Client: A glycine stands out in this site, a loop residue with no side chain just beyond a strand bearing tyrosines. The target is a secretion system C-terminal sorting domain-containing protein from Brumimicrobium oceani, possibly a single domain of it.

The target sequence is: MNEDLQIKLIPNPNSGNFIFEINQANPKGSLYVYGVDGKLYYEQFVNQTQTRLDISLRNDLYLAVYKTHTEMQTTKLIIN

The starting antibody Fv is: VH: QVQLVQSGAEVKKPGSSVKVSCKASGGTLHRDRISWVRQAPGQGLEWMGWIIVFIGMTNYAQKFQGRVIITADESSNTAYMELNSLKSEDTAVYYCAKENYKSNGNNKYSSDNPFEIWGQGTMVTVSS VL: DIVLTQTPLSLPVSLGDQASISCRSSQSLDDEYGDNSIHWYLQKPGQSPKLLIYKNTERASGVPDRFSGSGSGTDFTLKISRVEAEDLGVYFCSQRDSGAPYTFGAGTKLELK

The two are predicted to dock like this:
């Protein structure tokens, strides 16, 4: 393993339409989107290095969480 | 079907701490929230805080901020609530409760959910 | 915090009566999808609370159809069309509005006359 798990949201900020990118060749995990209120707004299994998403969300700051059974990474998702 | 089983009753002195456990069986705790709710004898229900088990994100009621610590261990399928600096007013039954997020059929979760599953409760008595 | 005011606090009934319990919130509980974030629980003596009605009108699994919830905005009602002995206990309304702390009404004790 030559690098740590990294995730990107492209673009960020966005309107809810973005590419979720994972730096690993054969990802098997789930993407979760939480609001700052702790509410879960979206969940999807992800098995590709790039996944196009179209999520209907209010303009706000969210927490995007990618979890496999061995790893977890988080990043901010900004909808405007 | 998930069940929540809590640790046994405790008797504590003022100024001490208590840590109550809440173990899930019949399913895995997942992206749902686990809340802690207490009920003093003859009184109503009071929410203390929640945790999202797999990420460790917490939120505490302002009344308990600084005295409560909610933690979880995903590998043991267990959540914990620790209440510090106990006072006689903290005498209560402490419940853990689980929300289940319900999909709207598109892998989207957009609604608030109730406390669907409750533990059996843990009596904590604080006596001087 | 959102304050929930339940009335009455005690509701004496005879078996077979219709019962009606009110829950009034200090703020609207209408959510962004047109649903209401109010929930109803029954706590029988010596037991944990149990979910009865969620999102104002939806019966939880196994809840008989004699229970119904209604209302909108700030005013909500739980009705029991024909009270049975198993319905006795304390009823709590609660709210889980986005960003707000969870809060509960003080409870309504449904008890025999």
């Amino acid at each position: 393993m030559n690098e740590d798990l990294q995730i990107k949201l492209i673009p960020n900020p966005n309107s809810g339409n973005f590419i979720f990118e994972i730096n690993q060749a054969n990802p098997k995990g789930s993407l979760y989107v939480y609001g700052v209120d702790g509410k879960l707004y979206y969940e999807q299994f992800v098995n590709q290095t790039q996944t196009r998403l179209d999520i209907s969300l209010r303009n706000d700051l969210y927490l995007a969480v990618y979890k496999t059974h061995t790893e977890m990474q988080t990043t901010k998702l900004i909808i405007n | 079907q998930v069940q929540l089983v809590q640790s046994g009753a405790e008797v504590k002195k003022p100024g001490s701490s208590v840590k109550v456990s809440c173990k899930a069986s019949g399913g895995t705790l997942h992206r749902d929230r686990i809340s802690w709710v207490r009920q003093a004898p003859g009184q109503g229900l009071e929410w203390m805080g929640w945790i999202i088990v797999f990420i460790g994100m917490t939120n505490y009621a302002q009344k308990f901020q600084g005295r409560v610590i909610i933690t979880a261990d995903e590998s043991s399928n267990t959540a914990y609530m620790e209440l510090n600096s106990l006072k006689s007013e903290d005498t209560a039954v402490y419940y853990c409760a689980k929300e289940n997020y319900k999909s709207n059929g598109n892998n989207k979760y957009s609604s608030d959910n109730p406390f669907e599953i409750w533990g059996q409760g843990t009596m904590v008595t604080v006596s001087s | 915090d959102i304050v929930l005011t339940q009335t009455p606090l005690s509701l004496p009934v005879s078996l077979g009566d219709q019962a009606s319990i009110s829950c009034r919130s200090s703020q609207s509980l209408d959510d962004e999808y047109g649903d209401n974030s109010i929930h109803w629980y029954l706590q029988k003596p010596g037991q944990s609370p149990k979910l009865l009605i969620y999102k104002n009108t939806e019966r939880a699994s196994g809840v008989p159809d004699r229970f119904s919830g209604s209302g909108s905005g700030t005013d909500f009602t739980l009705k029991i069309s024909r009270v049975e002995a198993e319905d006795l206990g304390v009823y709590f309304c609660s709210q889980r509005d986005s960003g707000a702390p969870y809060t509960f009404g003080a409870g309504t004790k449904l008890e025999l006359k």

How do they meet?

Consultant: All structures here are computed, and each mutation's effect is inferred from the predicted interface rather than measured. H: and L: mark the antibody's heavy and light chains, each numbered sequentially; target residues have no prefix.

Your glycine is Gly38, which lies against H:Trp50 and H:Ile52 of CDR-H2. In CDR-H1, H:Arg31 forms a salt bridge with Glu43, while CDR-H3 runs along Leu40 to Glu43. We compare each design with the reference, meaning the best so far, initially this Fv.

Client: What happens with H:Ile52→Glu and L:Ser98→Glu?

Consultant: The modelled interaction gets far weaker. H:Ile52 rests on Tyr34 and Gly38, while L:Ser98 in CDR-L3 grazes Asp37, Lys39 and Tyr41. The mutant cannot be placed reliably, so I can only infer a cost from burying a charge or bringing one near Asp37.

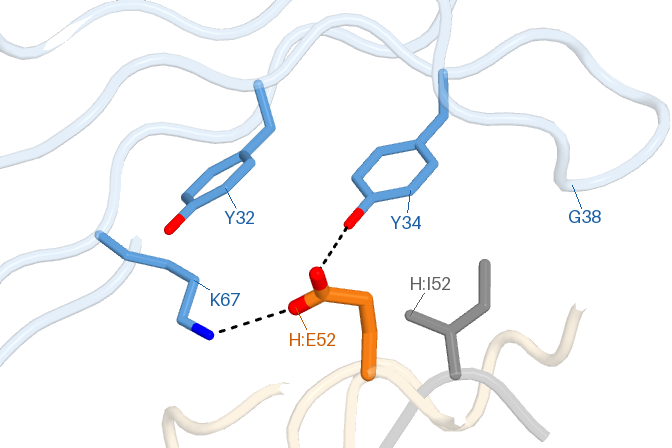
H:Ile52→Glu is shown with the old side chain gray, the new one orange, and target residues Tyr32, Tyr34, Gly38 and Lys67 blue. In every panel, a dashed line is a polar contact in that particular model; the text goes by what most predictions agree on, which may be fewer bonds.

Client: And H:Tyr109→Gln with L:Glu58→Asn?

Consultant: Predicted binding is about the same, so the reference stays. H:Tyr109 in CDR-H3 lies against Leu40, Tyr42 and Glu43, hydrogen-bonds to Glu43 and pairs backbones with Tyr41. Glutamine only brushes Tyr41, Ser56 and Leu57, and H:Asn107 loses its backbone bond to Glu43. The CDR-L2 position has no lasting contact either way. The contacts don't explain why these losses cost so little.

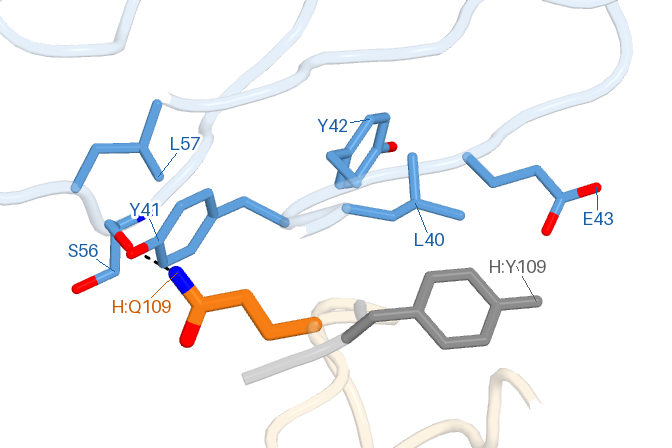
H:Tyr109→Gln is shown with Leu40 to Glu43, Ser56 and Leu57.

Client: What about H:Trp50→Tyr and H:Lys108→Asn?

Consultant: They are predicted to impair binding greatly. The tryptophan covers Asp37 and Gly38, whereas H:Lys108 in CDR-H3 only skims the target. No dependable pose emerges, but a smaller ring may cover the glycine loop less well.

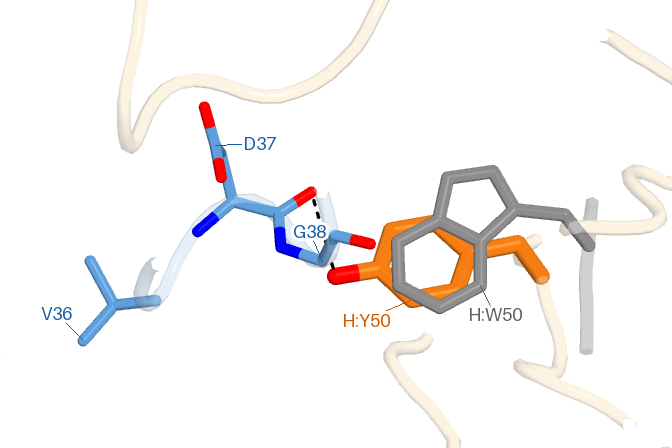
H:Trp50→Tyr appears beside Val36, Asp37 and Gly38.

Client: How do H:Ile55→Pro, H:Tyr101→Pro and L:Ser98→Ala fare?

Consultant: The modelled interaction becomes much weaker, with no trustworthy placement. In the reference, H:Ile55 of CDR-H2 contacts Tyr34, Val65 and Met72, and H:Tyr101 of CDR-H3 touches Leu40 and hydrogen-bonds to the Gly38 backbone. Prolines could remove these contacts and distort both loops, though the mutations' effects cannot be separated.

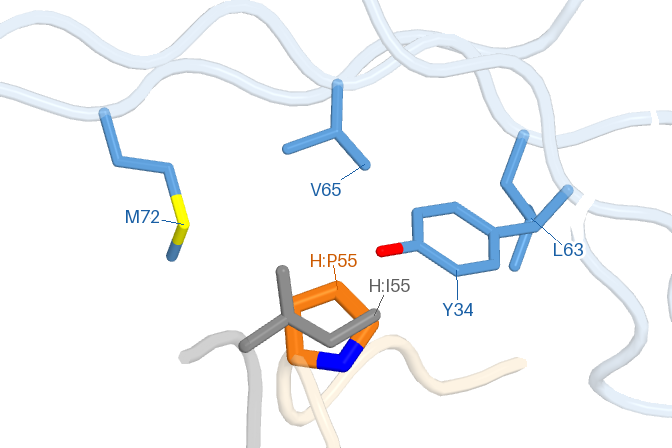
H:Ile55→Pro is drawn with Tyr34, Leu63, Val65 and Met72.

Client: What comes of H:Lys108→Gly with H:Tyr109→Phe?

Consultant: The modelled interaction is essentially unchanged, and neither is kept. Glycine, like lysine, hardly reaches the target. Phenylalanine gives up the tyrosine's strand contacts and merely grazes Lys39, so again the contacts don't account for the outcome.

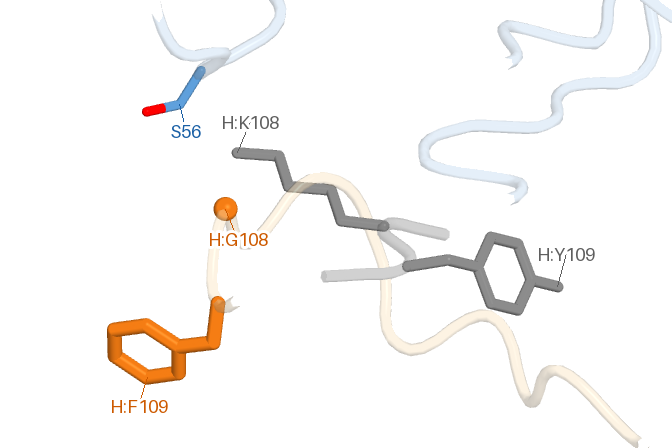
H:Tyr109→Phe and H:Lys108→Gly are shown with Ser56, the old binder laid onto the new pose.

Client: And H:Phe54→Leu with H:Tyr109→Val?

Consultant: This pair is predicted to improve binding and becomes the reference. In CDR-H2, leucine keeps Tyr32 and Lys67 and exchanges Tyr34 for Met72. Valine retains the backbone bond to Tyr41 and nestles against Leu40 through Glu43. H:Ser103 and H:Asn107 gain hydrogen bonds to Glu43, while framework H:Glu74 loses its salt bridge to Lys67. Valine's preference for extended backbones may suit pairing with a strand, but either mutation could be responsible.

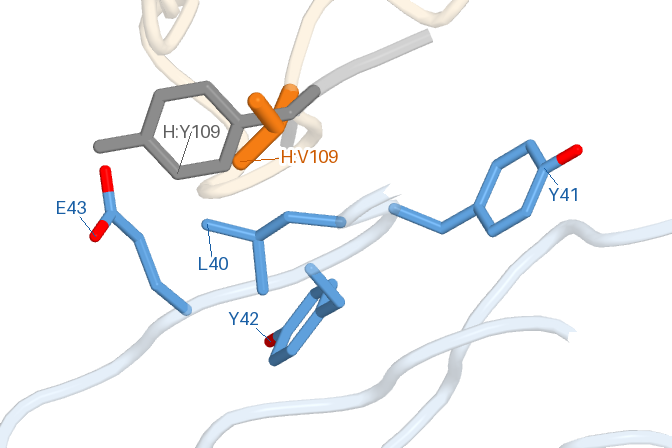
H:Tyr109→Val appears alongside Leu40, Tyr41, Tyr42 and Glu43.

Client: What do H:Asn107→Gly and H:Lys108→Leu do?

Consultant: The modelled interaction gets stronger, and both carry forward. Glycine sheds asparagine's contacts with Tyr42 and Gln44 but preserves the backbone pairing with Glu43. Leucine trades the lysine's hydrogen bond to the Ser56 backbone for nonpolar contact with Leu57. Elsewhere, H:His30 settles against Tyr32. Perhaps glycine's flexibility helps CDR-H3 seat the leucine.

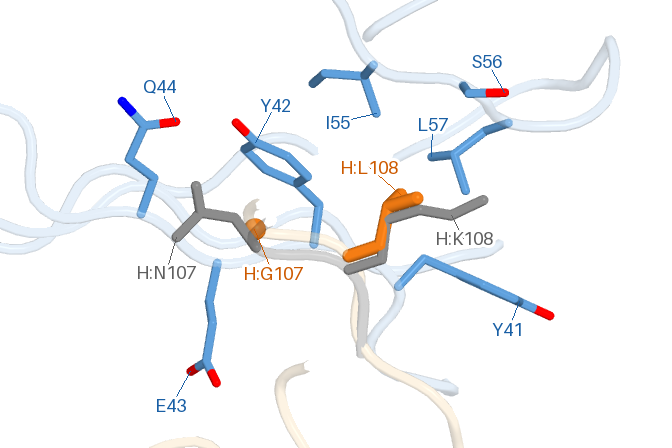
H:Asn107→Gly and H:Lys108→Leu are drawn with Tyr41 to Gln44 and Ile55 to Leu57.

Client: How about H:His30→Ser, L:Arg96→Ala and L:Gly99→Gln?

Consultant: Together they are predicted to improve binding, giving a new reference. L:Arg96 in CDR-L3 holds a positive charge near Lys39, so alanine plausibly relieves repulsion. Serine gives up the CDR-H1 histidine's hydrogen bond and packing with Tyr32, and H:Tyr101 gains a bond to the Leu40 backbone. None of the new residues contacts the target steadily, and none can take sole credit.

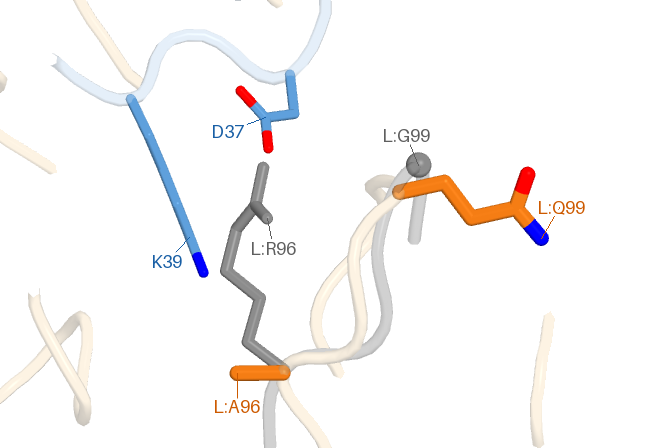
L:Arg96→Ala and L:Gly99→Gln are shown with Asp37 and Lys39.

Client: What follows from H:Arg31→Lys, H:Ile52→Val and H:Asn106→Gly?

Consultant: Predicted binding holds about level, and the reference stands. Lysine reproduces arginine's Glu43 salt bridge, backbone bond to Tyr34 and contacts with Tyr32 and Leu40. Valine still meets Tyr34 and Gly38, and H:106 in CDR-H3 only skims Tyr42 either way. The relevant chemistry seems preserved.

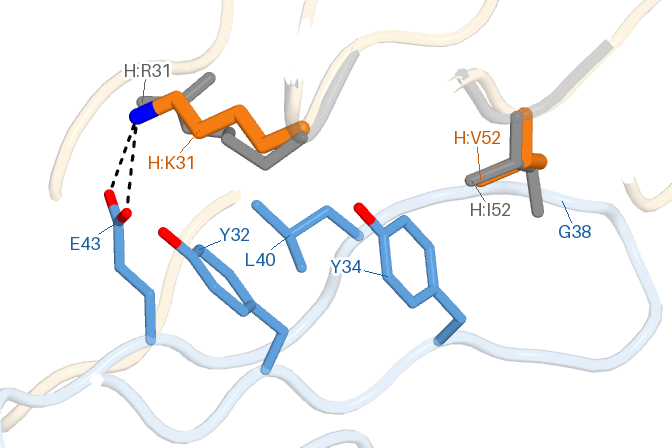
H:Arg31→Lys and H:Ile52→Val appear with Tyr32, Tyr34, Gly38, Leu40 and Glu43.

Client: And H:Arg33→Gln with H:Trp50→Ile?

Consultant: The modelled interaction weakens sharply. Both original residues lean on Gly38, and H:Arg33 of CDR-H1 hydrogen-bonds to the Asp37 backbone. The new pose is too uncertain to read, but shorter side chains may fail to reach this loop.

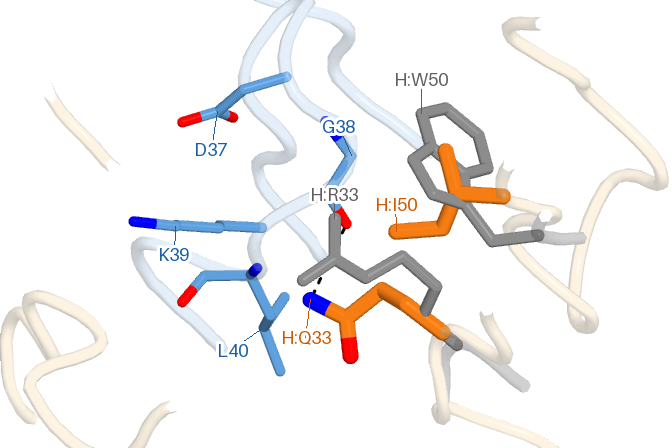
H:Arg33→Gln and H:Trp50→Ile are drawn with Asp37 to Leu40.

Client: What is the effect of H:Glu99→Tyr and H:Tyr101→Phe?

Consultant: They are predicted to impair binding severely. Phenylalanine still touches Leu40 but, lacking the hydroxyl, loses the bond to its backbone. At H:99 in CDR-H3, tyrosine presses on Lys39, which glutamate scarcely reaches, yet it removes a negative charge near that lysine. Either loss could matter.

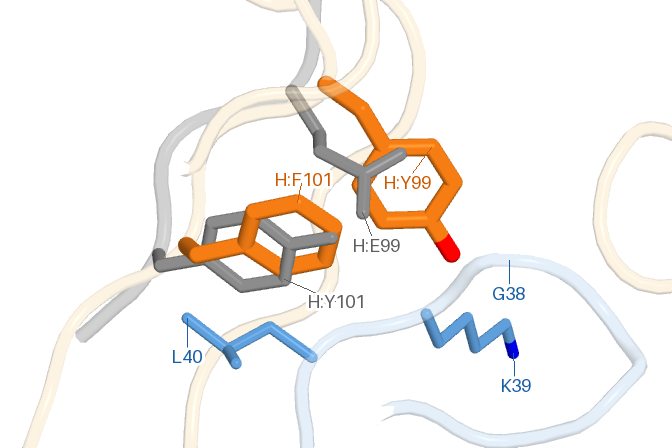
H:Tyr101→Phe and H:Glu99→Tyr are shown with Gly38, Lys39 and Leu40.

Client: How does H:Ile52→Asp with L:Ser98→Gly compare?

Consultant: It gives a far weaker modelled interaction. Aspartate gains a hydrogen bond to Tyr34 but abandons Gly38. H:Arg31 loses its hold on Tyr34 and Leu40, and H:Arg33 shifts its bond from Asp37 to Gly38. L:98 remains peripheral. With valine tolerated and both acids in poorer designs, H:52 probably needs a nonpolar residue, although both designs also alter L:98.

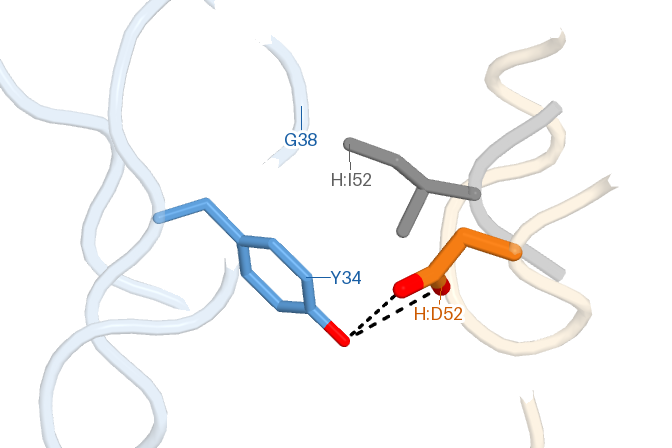
H:Ile52→Asp appears beside Tyr34 and Gly38.

Client: What about H:Leu54→Ile, H:Tyr101→Asn and H:Val109→Lys?

Consultant: These are predicted to impair binding heavily. Isoleucine keeps most of leucine's partners, exchanging Val65 for Tyr34. Asparagine loses the Leu40 backbone bond, lysine leaves the strand that valine pairs with, and H:Gly107 lets go of Glu43. That suggests the cost lies mainly in CDR-H3, despite a regained salt bridge from H:Asp112 to Lys39.

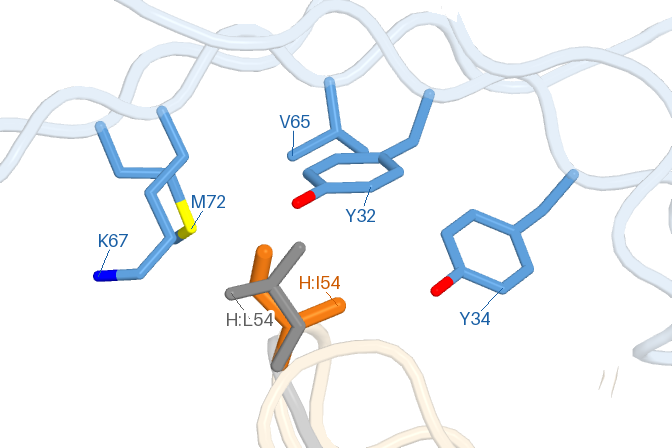
H:Leu54→Ile is drawn with Tyr32, Tyr34, Val65, Lys67 and Met72.

Client: And H:Tyr101→Met with H:Leu108→Pro?

Consultant: The modelled interaction gets weaker, though less drastically. Methionine touches Leu40 without bonding to its backbone, and proline meets Tyr42 where leucine meets Leu57. H:Ile55 also loses Met72. Any of these may contribute.

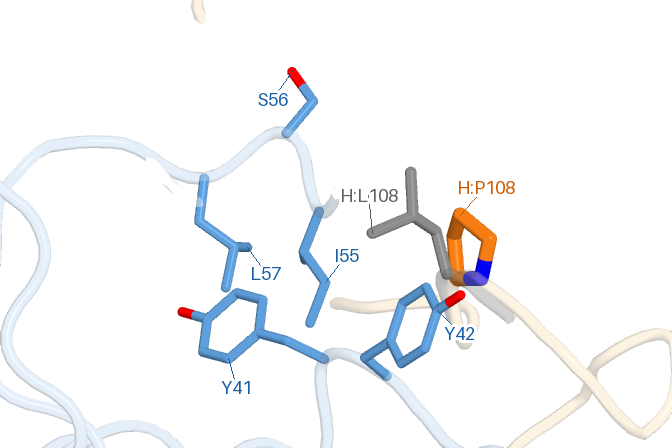
H:Leu108→Pro is shown with Tyr41, Tyr42 and Ile55 to Leu57.

Client: What do H:Tyr101→Leu and H:Val109→Phe give?

Consultant: A much weaker modelled interaction. Phenylalanine retains valine's strand contacts, whereas leucine hardly reaches Leu40 and loses the hydrogen bond. That points toward H:101, without excluding a cost from the bulkier ring at H:109.

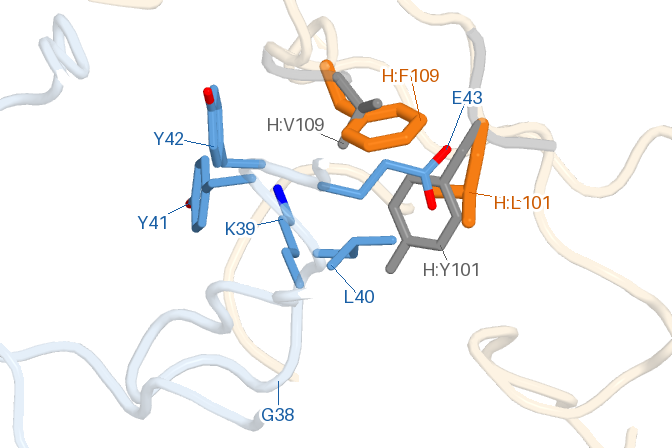
H:Val109→Phe and H:Tyr101→Leu appear with Gly38 through Glu43.

Client: How do H:Gly107→Met and L:Tyr33→Phe turn out?

Consultant: They are predicted to impair binding greatly. Methionine lies against Tyr42 but forfeits glycine's backbone pairing with Glu43. In CDR-L1, phenylalanine loses tyrosine's contact with Arg58, and elsewhere H:Tyr101 loses its Leu40 bond. A long side chain may displace CDR-H3, or the missing hydroxyl may matter.

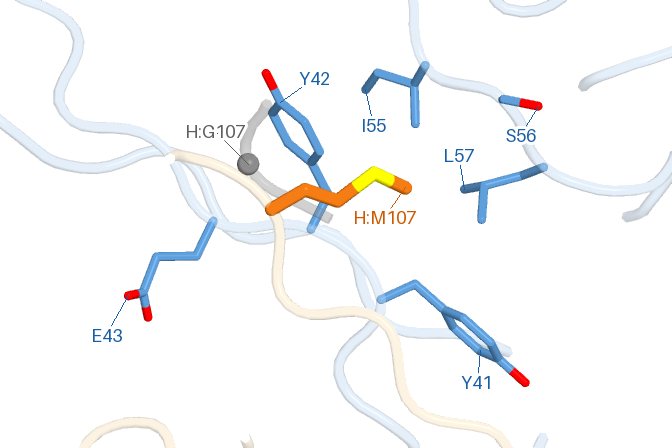
H:Gly107→Met is drawn with Tyr41 to Glu43 and Ile55 to Leu57.

Client: Which design is best overall?

Consultant: The one carrying H:His30→Ser, H:Phe54→Leu, H:Asn107→Gly, H:Lys108→Leu, H:Tyr109→Val, L:Arg96→Ala and L:Gly99→Gln. Its modelled interaction is far stronger than the starting Fv's, and its interface is confidently predicted.

Its sequence is: VH: QVQLVQSGAEVKKPGSSVKVSCKASGGTLSRDRISWVRQAPGQGLEWMGWIIVLIGMTNYAQKFQGRVIITADESSNTAYMELNSLKSEDTAVYYCAKENYKSNGNGLVSSDNPFEIWGQGTMVTVSS VL: DIVLTQTPLSLPVSLGDQASISCRSSQSLDDEYGDNSIHWYLQKPGQSPKLLIYKNTERASGVPDRFSGSGSGTDFTLKISRVEAEDLGVYFCSQADSQAPYTFGAGTKLELK

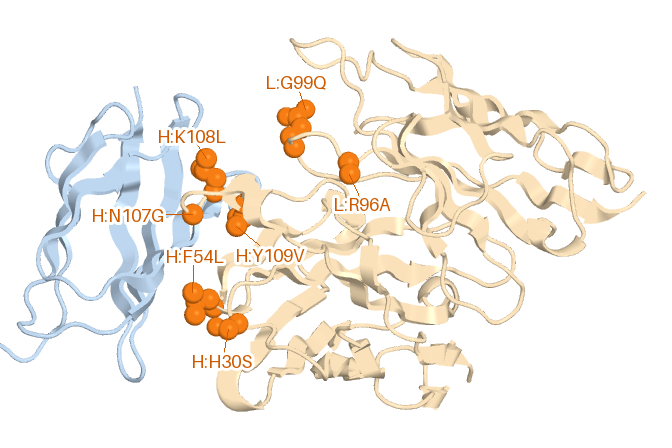
The whole complex shows the target in pale blue and the binder in pale orange, with side chains that differ from the start as orange spheres.

Client: So what does this target want from a binder?

Consultant: The predictions favor enclosing the Gly38 loop with long, basic H:Arg33, broad, aromatic H:Trp50 and a branched nonpolar residue at H:52. Arginine or lysine at H:31 pairs with Glu43, while aliphatic H:Leu54 and H:Ile55 cover Val65 and Met72.

In CDR-H3, they favor tyrosine at H:101 to bond with the Leu40 backbone, since every design replacing it fares worse. Flexible H:Gly107 and compact H:Val109 pair with the target strand, and nonpolar H:Leu108 reaches Leu57. On the light chain, acidic L:Glu32 and L:Tyr33 hold Arg58.

They argue against acids at H:52, smaller residues at H:50, prolines in the contacting loops and, more tentatively, methionine at H:107 or positive charge near Lys39. Because the mutations come in groups, each single-position preference remains an inference.